Researcher: The target is a lytic transglycosylase from Burkholderia.

Target sequence: MNISSRPIGMFVLLMLLSGRPSIALASCWSEAAAQYDVDPILLKAIGWHESRGWSGAKGPVLPDGNRAIGVMQINTVHLPTLMRAGIRREDLLDACTSEKVGAWVLANCIKQFGPTWKAVGCYNTGPASSNVAAQLRYVRSVQRYYAAYQRDAAREQQK

Starting minibinder: MSEDFDKALELLDMDEEEMIERLVEMAEKNNDIEIVAAVASVAEEQDEESGETFRKLKARLES

Co-folded model of the target and the binder:
Amino acid sequence: MNISSRPIGMFVLLMLLSGRPSIALASCWSEAAAQYDVDPILLKAIGWHESRGWSGAKGPVLPDGNRAIGVMQINTVHLPTLMRAGIRREDLLDACTSEKVGAWVLANCIKQFGPTWKAVGCYNTGPASSNVAAQLRYVRSVQRYYAAYQRDAAREQQK
Amino acid sequence: MSEDFDKALELLDMDEEEMIERLVEMAEKNNDIEIVAAVASVAEEQDEESGETFRKLKARLES
């Protein structure tokens, strides 16, 4: 291998530096949030609650046969709609795809309940649930992460 | 419904004595009982010291 060859060394370095790490570091949170007009800090807080950032996360199979998949824990009940948009089940394991779909789910909840914490509870239980206690537990957890990320964002702005 | 949910979150942010007084007031008016039960359940689960919140509320309502 020619170690002094600039074209070969540049290709290898560029592939290692500009490939997947750059895409992962670009953070789809902001892009996903902008696409569906939702708060990117809130979206990130939901993602942390759901999966701790793990794009491979899979929830248990529920009584209706559905389960949650990916960093945003997308319920497979959405698959018929997602597949019409070209998004397959396996695509939900991709972090950026999961973040965009999660933003879409949250935006639908906001459309129904307004920009309120009830809409965040809706993300967890679905819009038809009457399980207020479960929604409150979920929202309180997301609020803690939301407050933490807001403090991080404020520190970045002061730099 | 959304306004009731926001009130429930505000109750959970109160100190324990204030929260119990407000929950007792709501329960005595026979108003928002499902919210009262949900708040008490969550408060008991999320705070070891508030783990007695449901017991204290029940005692106040029975007195």
């Amino acid at each position: 291998m020619n170690i002094s060859s600039r074209p070969i060394g540049m290709f290898v370095l560029l592939m290692l530096l500009s490939g997947r790490p750059s895409i992962a570091l670009a953070s789809c949170w902001s892009e996903a949030a902008a696409q569906y007009d939702v708060d990117p800090i809130l979206l990130k807080a939901i993602g942390w609650h759901e999966s701790r950032g793990w794009s491979g996360a899979k929830g248990p199979v529920l009584p209706d046969g559905n389960r949650a998949i990916g960093v945003m824990q997308i319920n497979t009940v959405h698959l018929p709609t997602l597949m019409r948009a070209g998004i397959r089940r396996e695509d939900l394991l991709d972090a950026c795809t999961s973040e965009k779909v999660g933003a879409w789910v949250l935006a639908n909840c906001i459309k129904q309940f307004g920009p309120t914490w009830k809409a965040v509870g809706c993300y967890n239980t679905g819009p038809a649930s009457s399980n207020v206690a479960a929604q409150l537990r979920y929202v309180r957890s997301v609020q803690r992460y939301y407050a933490a990320y807001q403090r991080d964002a404020a520190r970045e702005q002061q730099k | 419904m959304s306004e009731d949910f926001d009130k429930a979150l505000e109750l959970l942010d109160m100190d324990e004595e204030e929260m119990i007084e407000r929950l007792v007031e709501m329960a005595e008016k026979n108003n928002d009982i499902e919210i009262v039960a949900a708040v008490a359940s969550v408060a008991e689960e999320q705070d070891e010291e508030s783990g007695e919140t449901f017991r204290k509320l029940k005692a106040r309502l029975e007195s």

Modeller: All structures and binding effects discussed here are predicted, not measured.

Researcher: What does S2V + V24K do to the binder?

Modeller: It is expected to enhance affinity greatly, and this mutant becomes the parent. In helix 1, S2 hydrogen-bonds to the backbone of target F113. Valine trades that bond for packing against target F113, T116 and K118, whose ring and carbon-rich portions plausibly suit a nonpolar neighbor. Position 24, in helix 2, has no lasting target contact either way, so V2 is the likelier cause, though the pair is not separated.

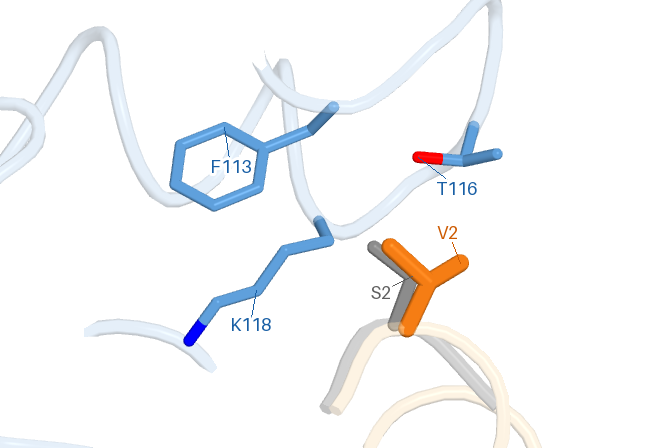
S2V beside target F113, T116 and K118, with the old side chain gray, the new one orange and target residues blue. In every panel, a dashed line is a polar contact in that particular model; the text follows the consensus of the predictions, so the two can differ.

Researcher: And D6E + E45D on that parent?

Modeller: Predicted binding is essentially unchanged, so the parent stays. D6 only grazes target W117, while the longer glutamate hydrogen-bonds to its backbone. In helix 3, D45 keeps the salt bridge to target R137 but loses E45's packing against it, and binder S41 gains a backbone hydrogen bond with R137. Gains and losses may cancel.

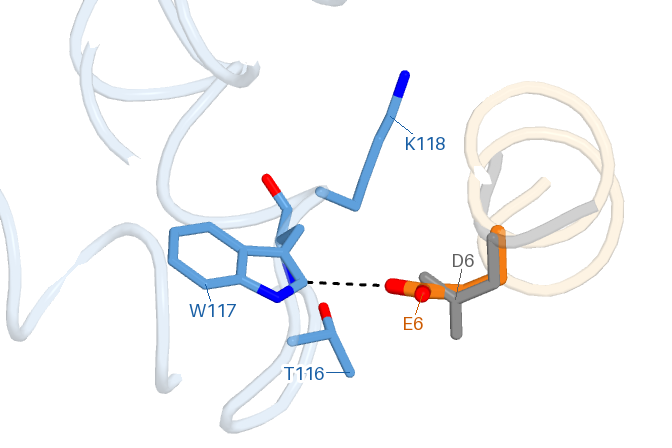
D6E with target T116, W117 and K118.

Researcher: What about Q46E + E48P?

Modeller: The calculation favors it, making it the new parent. Q46 hardly reaches target R140, whereas the similarly sized but negative glutamate forms a salt bridge with it. That probably outweighs binder V42 losing contact with target R137. Loop position 48 has no persistent target contact, and proline's share is unknown.

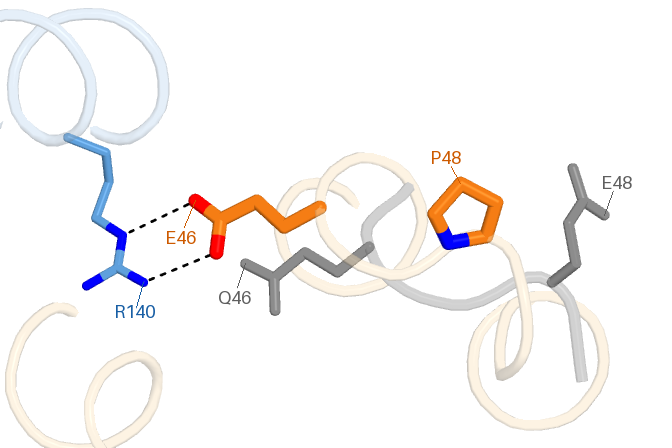
Q46E and E48P with target R140.

Researcher: How does L9A + E45W fare?

Modeller: Predicted binding is much weaker, and it is dropped. The mutant cannot be placed reliably on the target, so I can only reason from the parent. There L9 lies against target W117, L136 and V139, a hydrophobic patch that alanine would cover poorly. Tryptophan also cannot replace E45's salt bridge to R137.

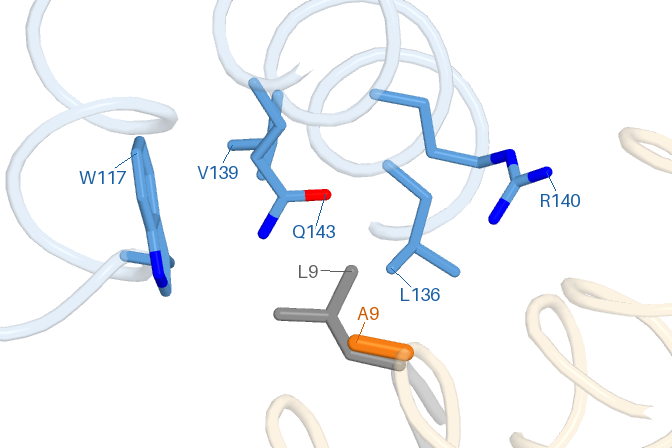
L9A with target W117, L136, V139, R140 and Q143.

Researcher: Suppose we take F5M + S41H.

Modeller: It is strongly disfavored by the calculation. F5 spans target W117, K118, V132, Q135, L136 and V139, and methionine keeps all but V132. H41 only brushes target A133 and R137, giving up serine's hydrogen bond to R137, and binder V42 loses A133. A broad ring at 5 and a small polar group at 41 may both fit better.

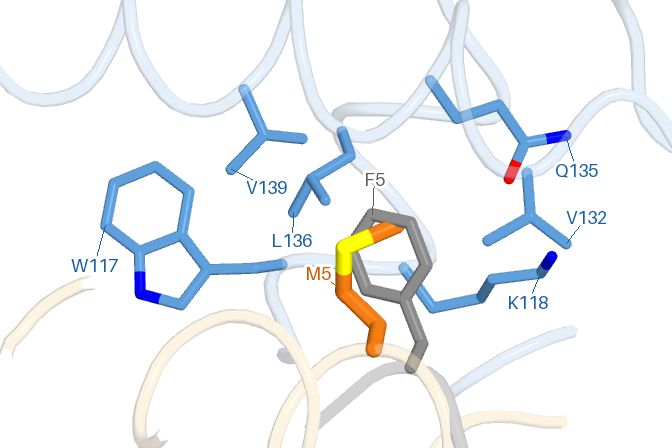
F5M with target W117, K118, V132, Q135, L136 and V139.

Researcher: And L9R + I35L?

Modeller: That is expected to reduce affinity sharply. The binding geometry is too uncertain to read new contacts from. I35 scarcely meets target V132 in the parent, so I suspect R9, which would bring a charge onto the hydrophobic patch that leucine covers.

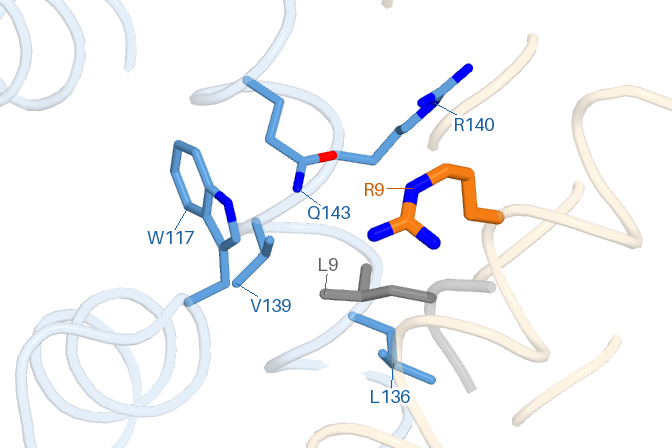
L9R with target W117, L136, V139, R140 and Q143.

Researcher: What happens with N31G + E46Q?

Modeller: Predicted binding is weaker, so the parent stands. Neutral glutamine gives up the salt bridge to target R140, and new packing of binder L9 with R140 and V42 with R137 apparently fails to compensate. Loop position 31 makes no regular target contact, although glycine could affect the fold.

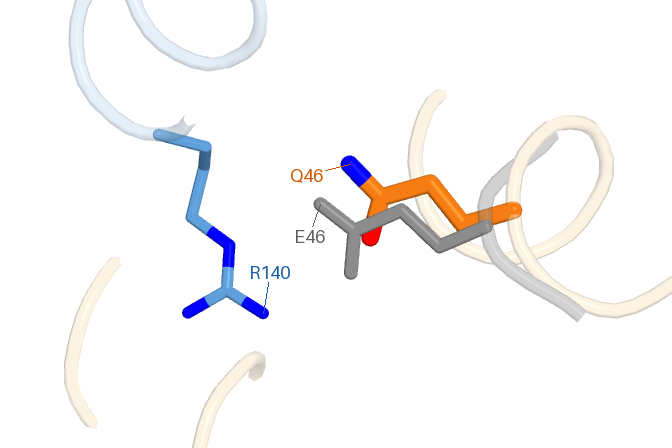
E46Q with target R140.

Researcher: How about A8F + V42I?

Modeller: The calculation disfavors it heavily. F8 adds target V132 to alanine's contact with L136, and I42 keeps L136 while exchanging A133 for R137. Elsewhere, binder L12 loses L136, A38 loses V132, and E45 stops packing against R137. The extra bulk seems to push neighboring contacts apart.

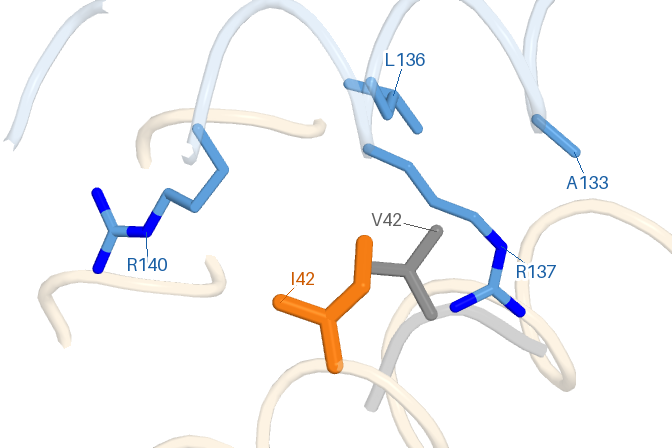
V42I with target A133, L136, R137 and R140.

Researcher: And V42I paired differently, as A38E + V42I?

Modeller: Predicted binding is far weaker here too. E38 gains a salt bridge to target R137 and keeps A133, but loses alanine's contact with V132. I42 again shifts from A133 to R137, and binder L12 again loses L136. That repetition casts suspicion on isoleucine without isolating it, and an added salt bridge is evidently no guarantee of improvement.

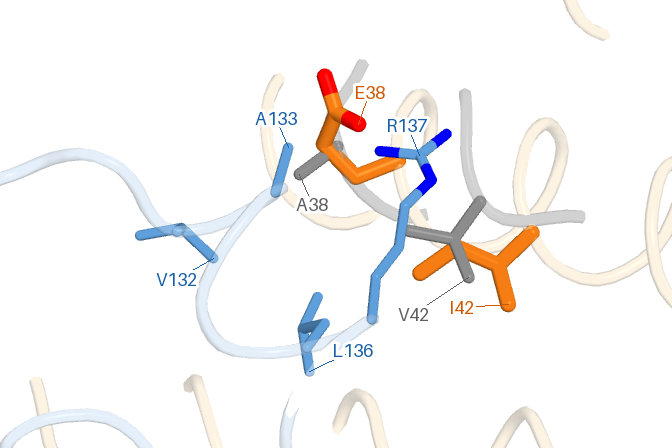
A38E and V42I with target V132, A133, L136 and R137.

Researcher: What does A38L + E45D give?

Modeller: It is expected to reduce affinity. Leucine touches the same target V132 and A133 as alanine, while D45 retains its salt bridge to R137 without the packing. Binder L9 gains R140 and V42 gains R137, but L12 loses L136. Since E45D appeared in a neutral mutant earlier, crowding at 38 is a reasonable guess.

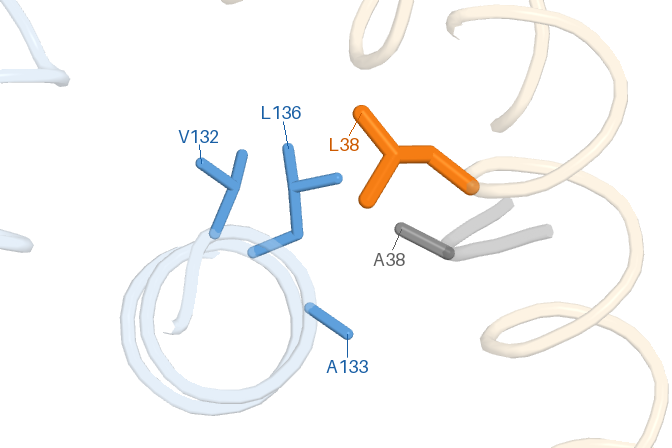
A38L with target V132, A133 and L136.

Researcher: What about D6E + S50N?

Modeller: Predicted binding is stronger, and both mutations pass into the parent. D6 has no stable target contact, whereas E6 rests against target W117 and hydrogen-bonds to its backbone, presumably thanks to its extra methylene. Loop position 50 stays out of steady contact. E45D may have masked E6's benefit before, but the parent differed then, and N50 may contribute.

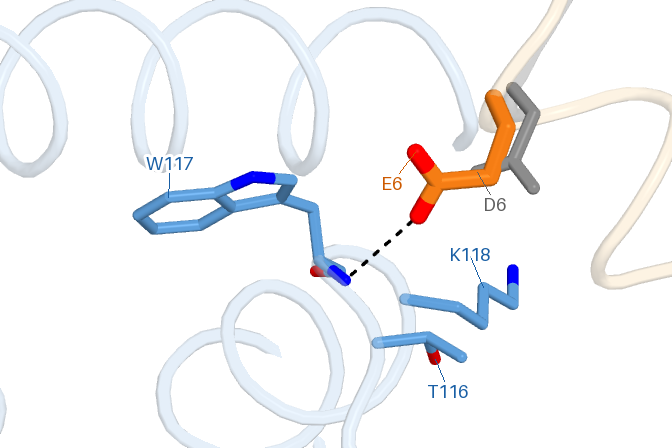
D6E with target T116, W117 and K118.

Researcher: From there, N31G + S41K?

Modeller: The calculation disfavors it. Lysine replaces serine's hydrogen bond to target R137 with a positive charge close to that arginine, which probably repels it. Binder I35 gains contact with target V132, apparently to little avail. G31 again has no lasting target contact, but both mutants carrying it fall behind, so it may share the blame.

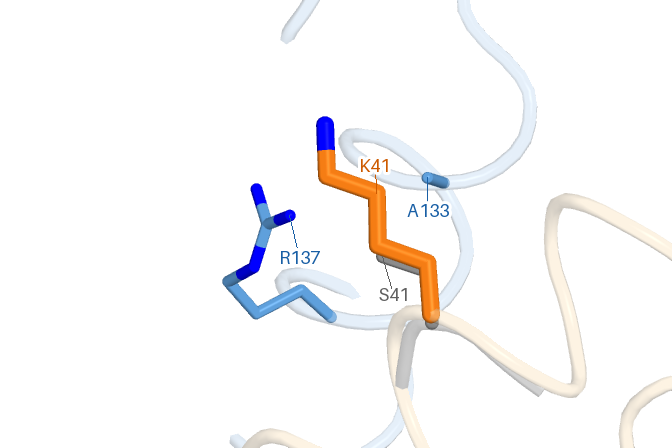
S41K with target A133 and R137.

Researcher: And V36I + V39I?

Modeller: Predicted affinity is about level, and the parent is kept. Both sit in helix 3, but position 36 has no consistent target contact and 39 only skims target L136, before and after. Added methyl groups seem tolerable at this fringe. Binder E6 gains a hydrogen bond to the backbone of target K118, without evident benefit.

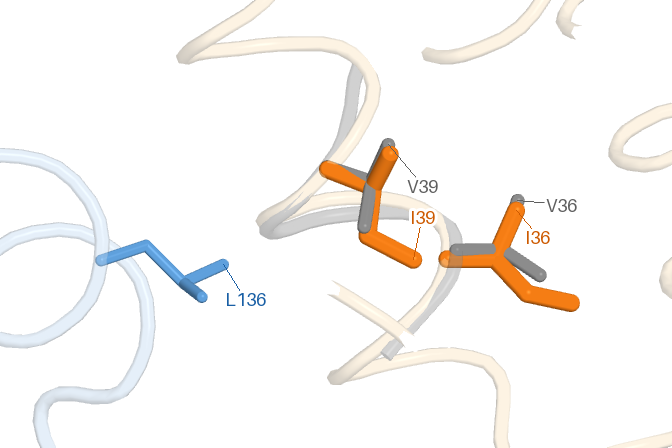
V39I and V36I with target L136.

Researcher: What comes of E6D + E46Q?

Modeller: It is expected to reduce affinity. Aspartate loses both the packing and the hydrogen bond at target W117, and glutamine loses the salt bridge to R140. Binder L12's backbone hydrogen bond with R140 also goes. This fits position 6 needing reach and position 46 needing charge, though their costs cannot be separated.

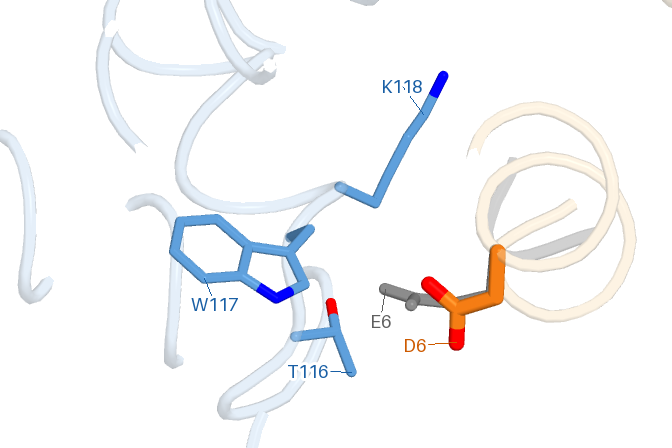
E6D with target T116, W117 and K118.

Researcher: How does F5L + V42L compare?

Modeller: Predicted binding is much weaker. L5 keeps target K118, Q135 and L136 but lets go of W117, V132 and V139. L42 keeps L136 and swaps A133 for R140. Binder V2 also loses T116, A38 loses V132, and E6 loses its hydrogen bond to W117. Hydrophobicity alone seems insufficient where shape matters.

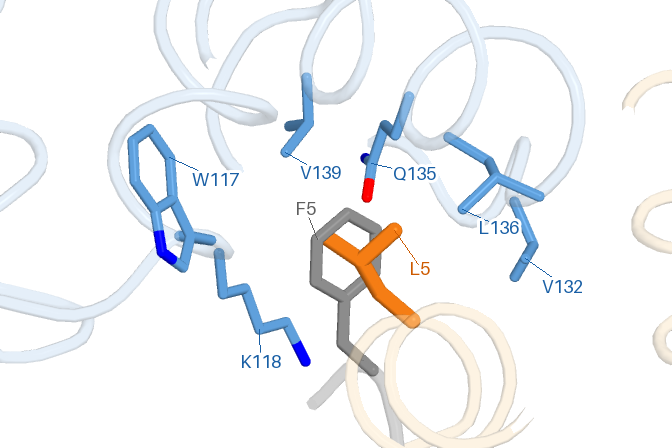
F5L with target W117, K118, V132, Q135, L136 and V139.

Researcher: And E45F + E46K?

Modeller: It is strongly disfavored by the calculation. The salt bridges to target R137 and R140 both vanish, and neither new side chain holds a target contact. Binder S41 gains a backbone hydrogen bond with R137, likely a poor substitute for acids facing these arginines.

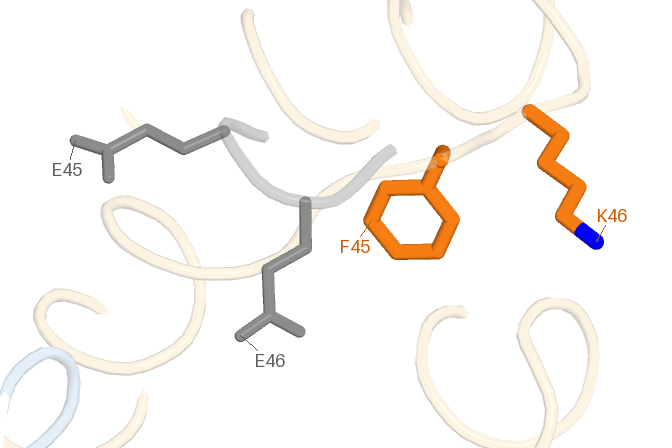
E45F and E46K, with the old binder laid onto the new pose and no target residue close enough to draw.

Researcher: What about E6Q + E46Y?

Modeller: That is expected to reduce affinity greatly, so the parent remains. Q6 has glutamate's length yet loses hold of target W117, suggesting that the carboxylate matters as well as reach. Y46 makes only glancing contact with R140 in place of a salt bridge, and binder L12 loses its backbone hydrogen bond there.

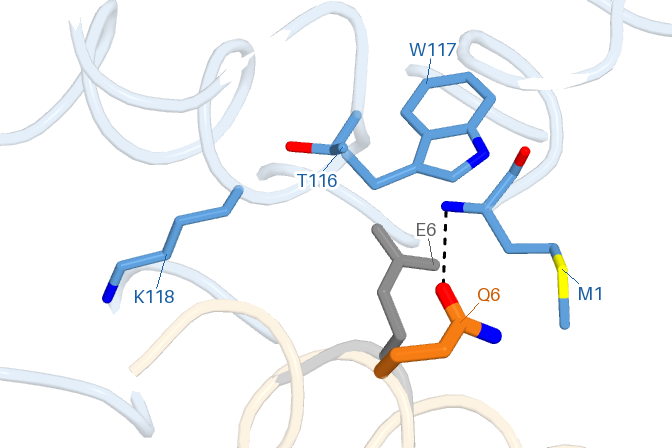
E6Q with target M1, T116, W117 and K118.

Researcher: Which design is best overall?

Modeller: The parent carrying S2V + D6E + V24K + Q46E + E48P + S50N. Its predicted binding is far stronger than the starting design's, and its interface is modelled with confidence.

Final sequence: MVEDFEKALELLDMDEEEMIERLKEMAEKNNDIEIVAAVASVAEEEDPENGETFRKLKARLES

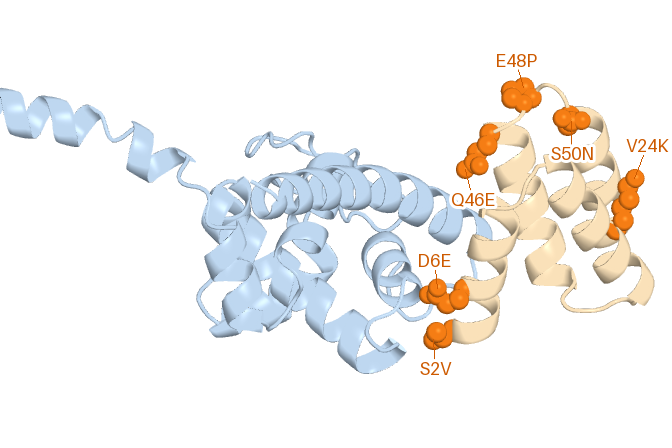
The whole final complex, with the target pale blue, the binder pale orange and side chains that differ from the start as orange spheres.

Researcher: What does this target want from a binder?

Modeller: The predictions favor closely fitted nonpolar side chains flanked by acids, with the caveat that every mutation came in a pair. On binder helix 1, that means aromatic F5 and aliphatic L9 over target W117, L136 and V139, with A8 and L12 also meeting L136. Nonpolar V2 lies by target F113, T116 and K118, and glutamate at 6 reaches the W117 backbone.

On helix 3, they favor compact A38 and V42 against the target's V132, A133 and L136 surface. Target R137 pairs with small polar S41 and an acid at 45, while R140 pairs with acidic D13 and E46.

They argue against losing the ring at 5, shrinking or charging 9, enlarging 8, 38 or 42, removing the acids at 45 and 46, and placing positive charge near the target's arginines.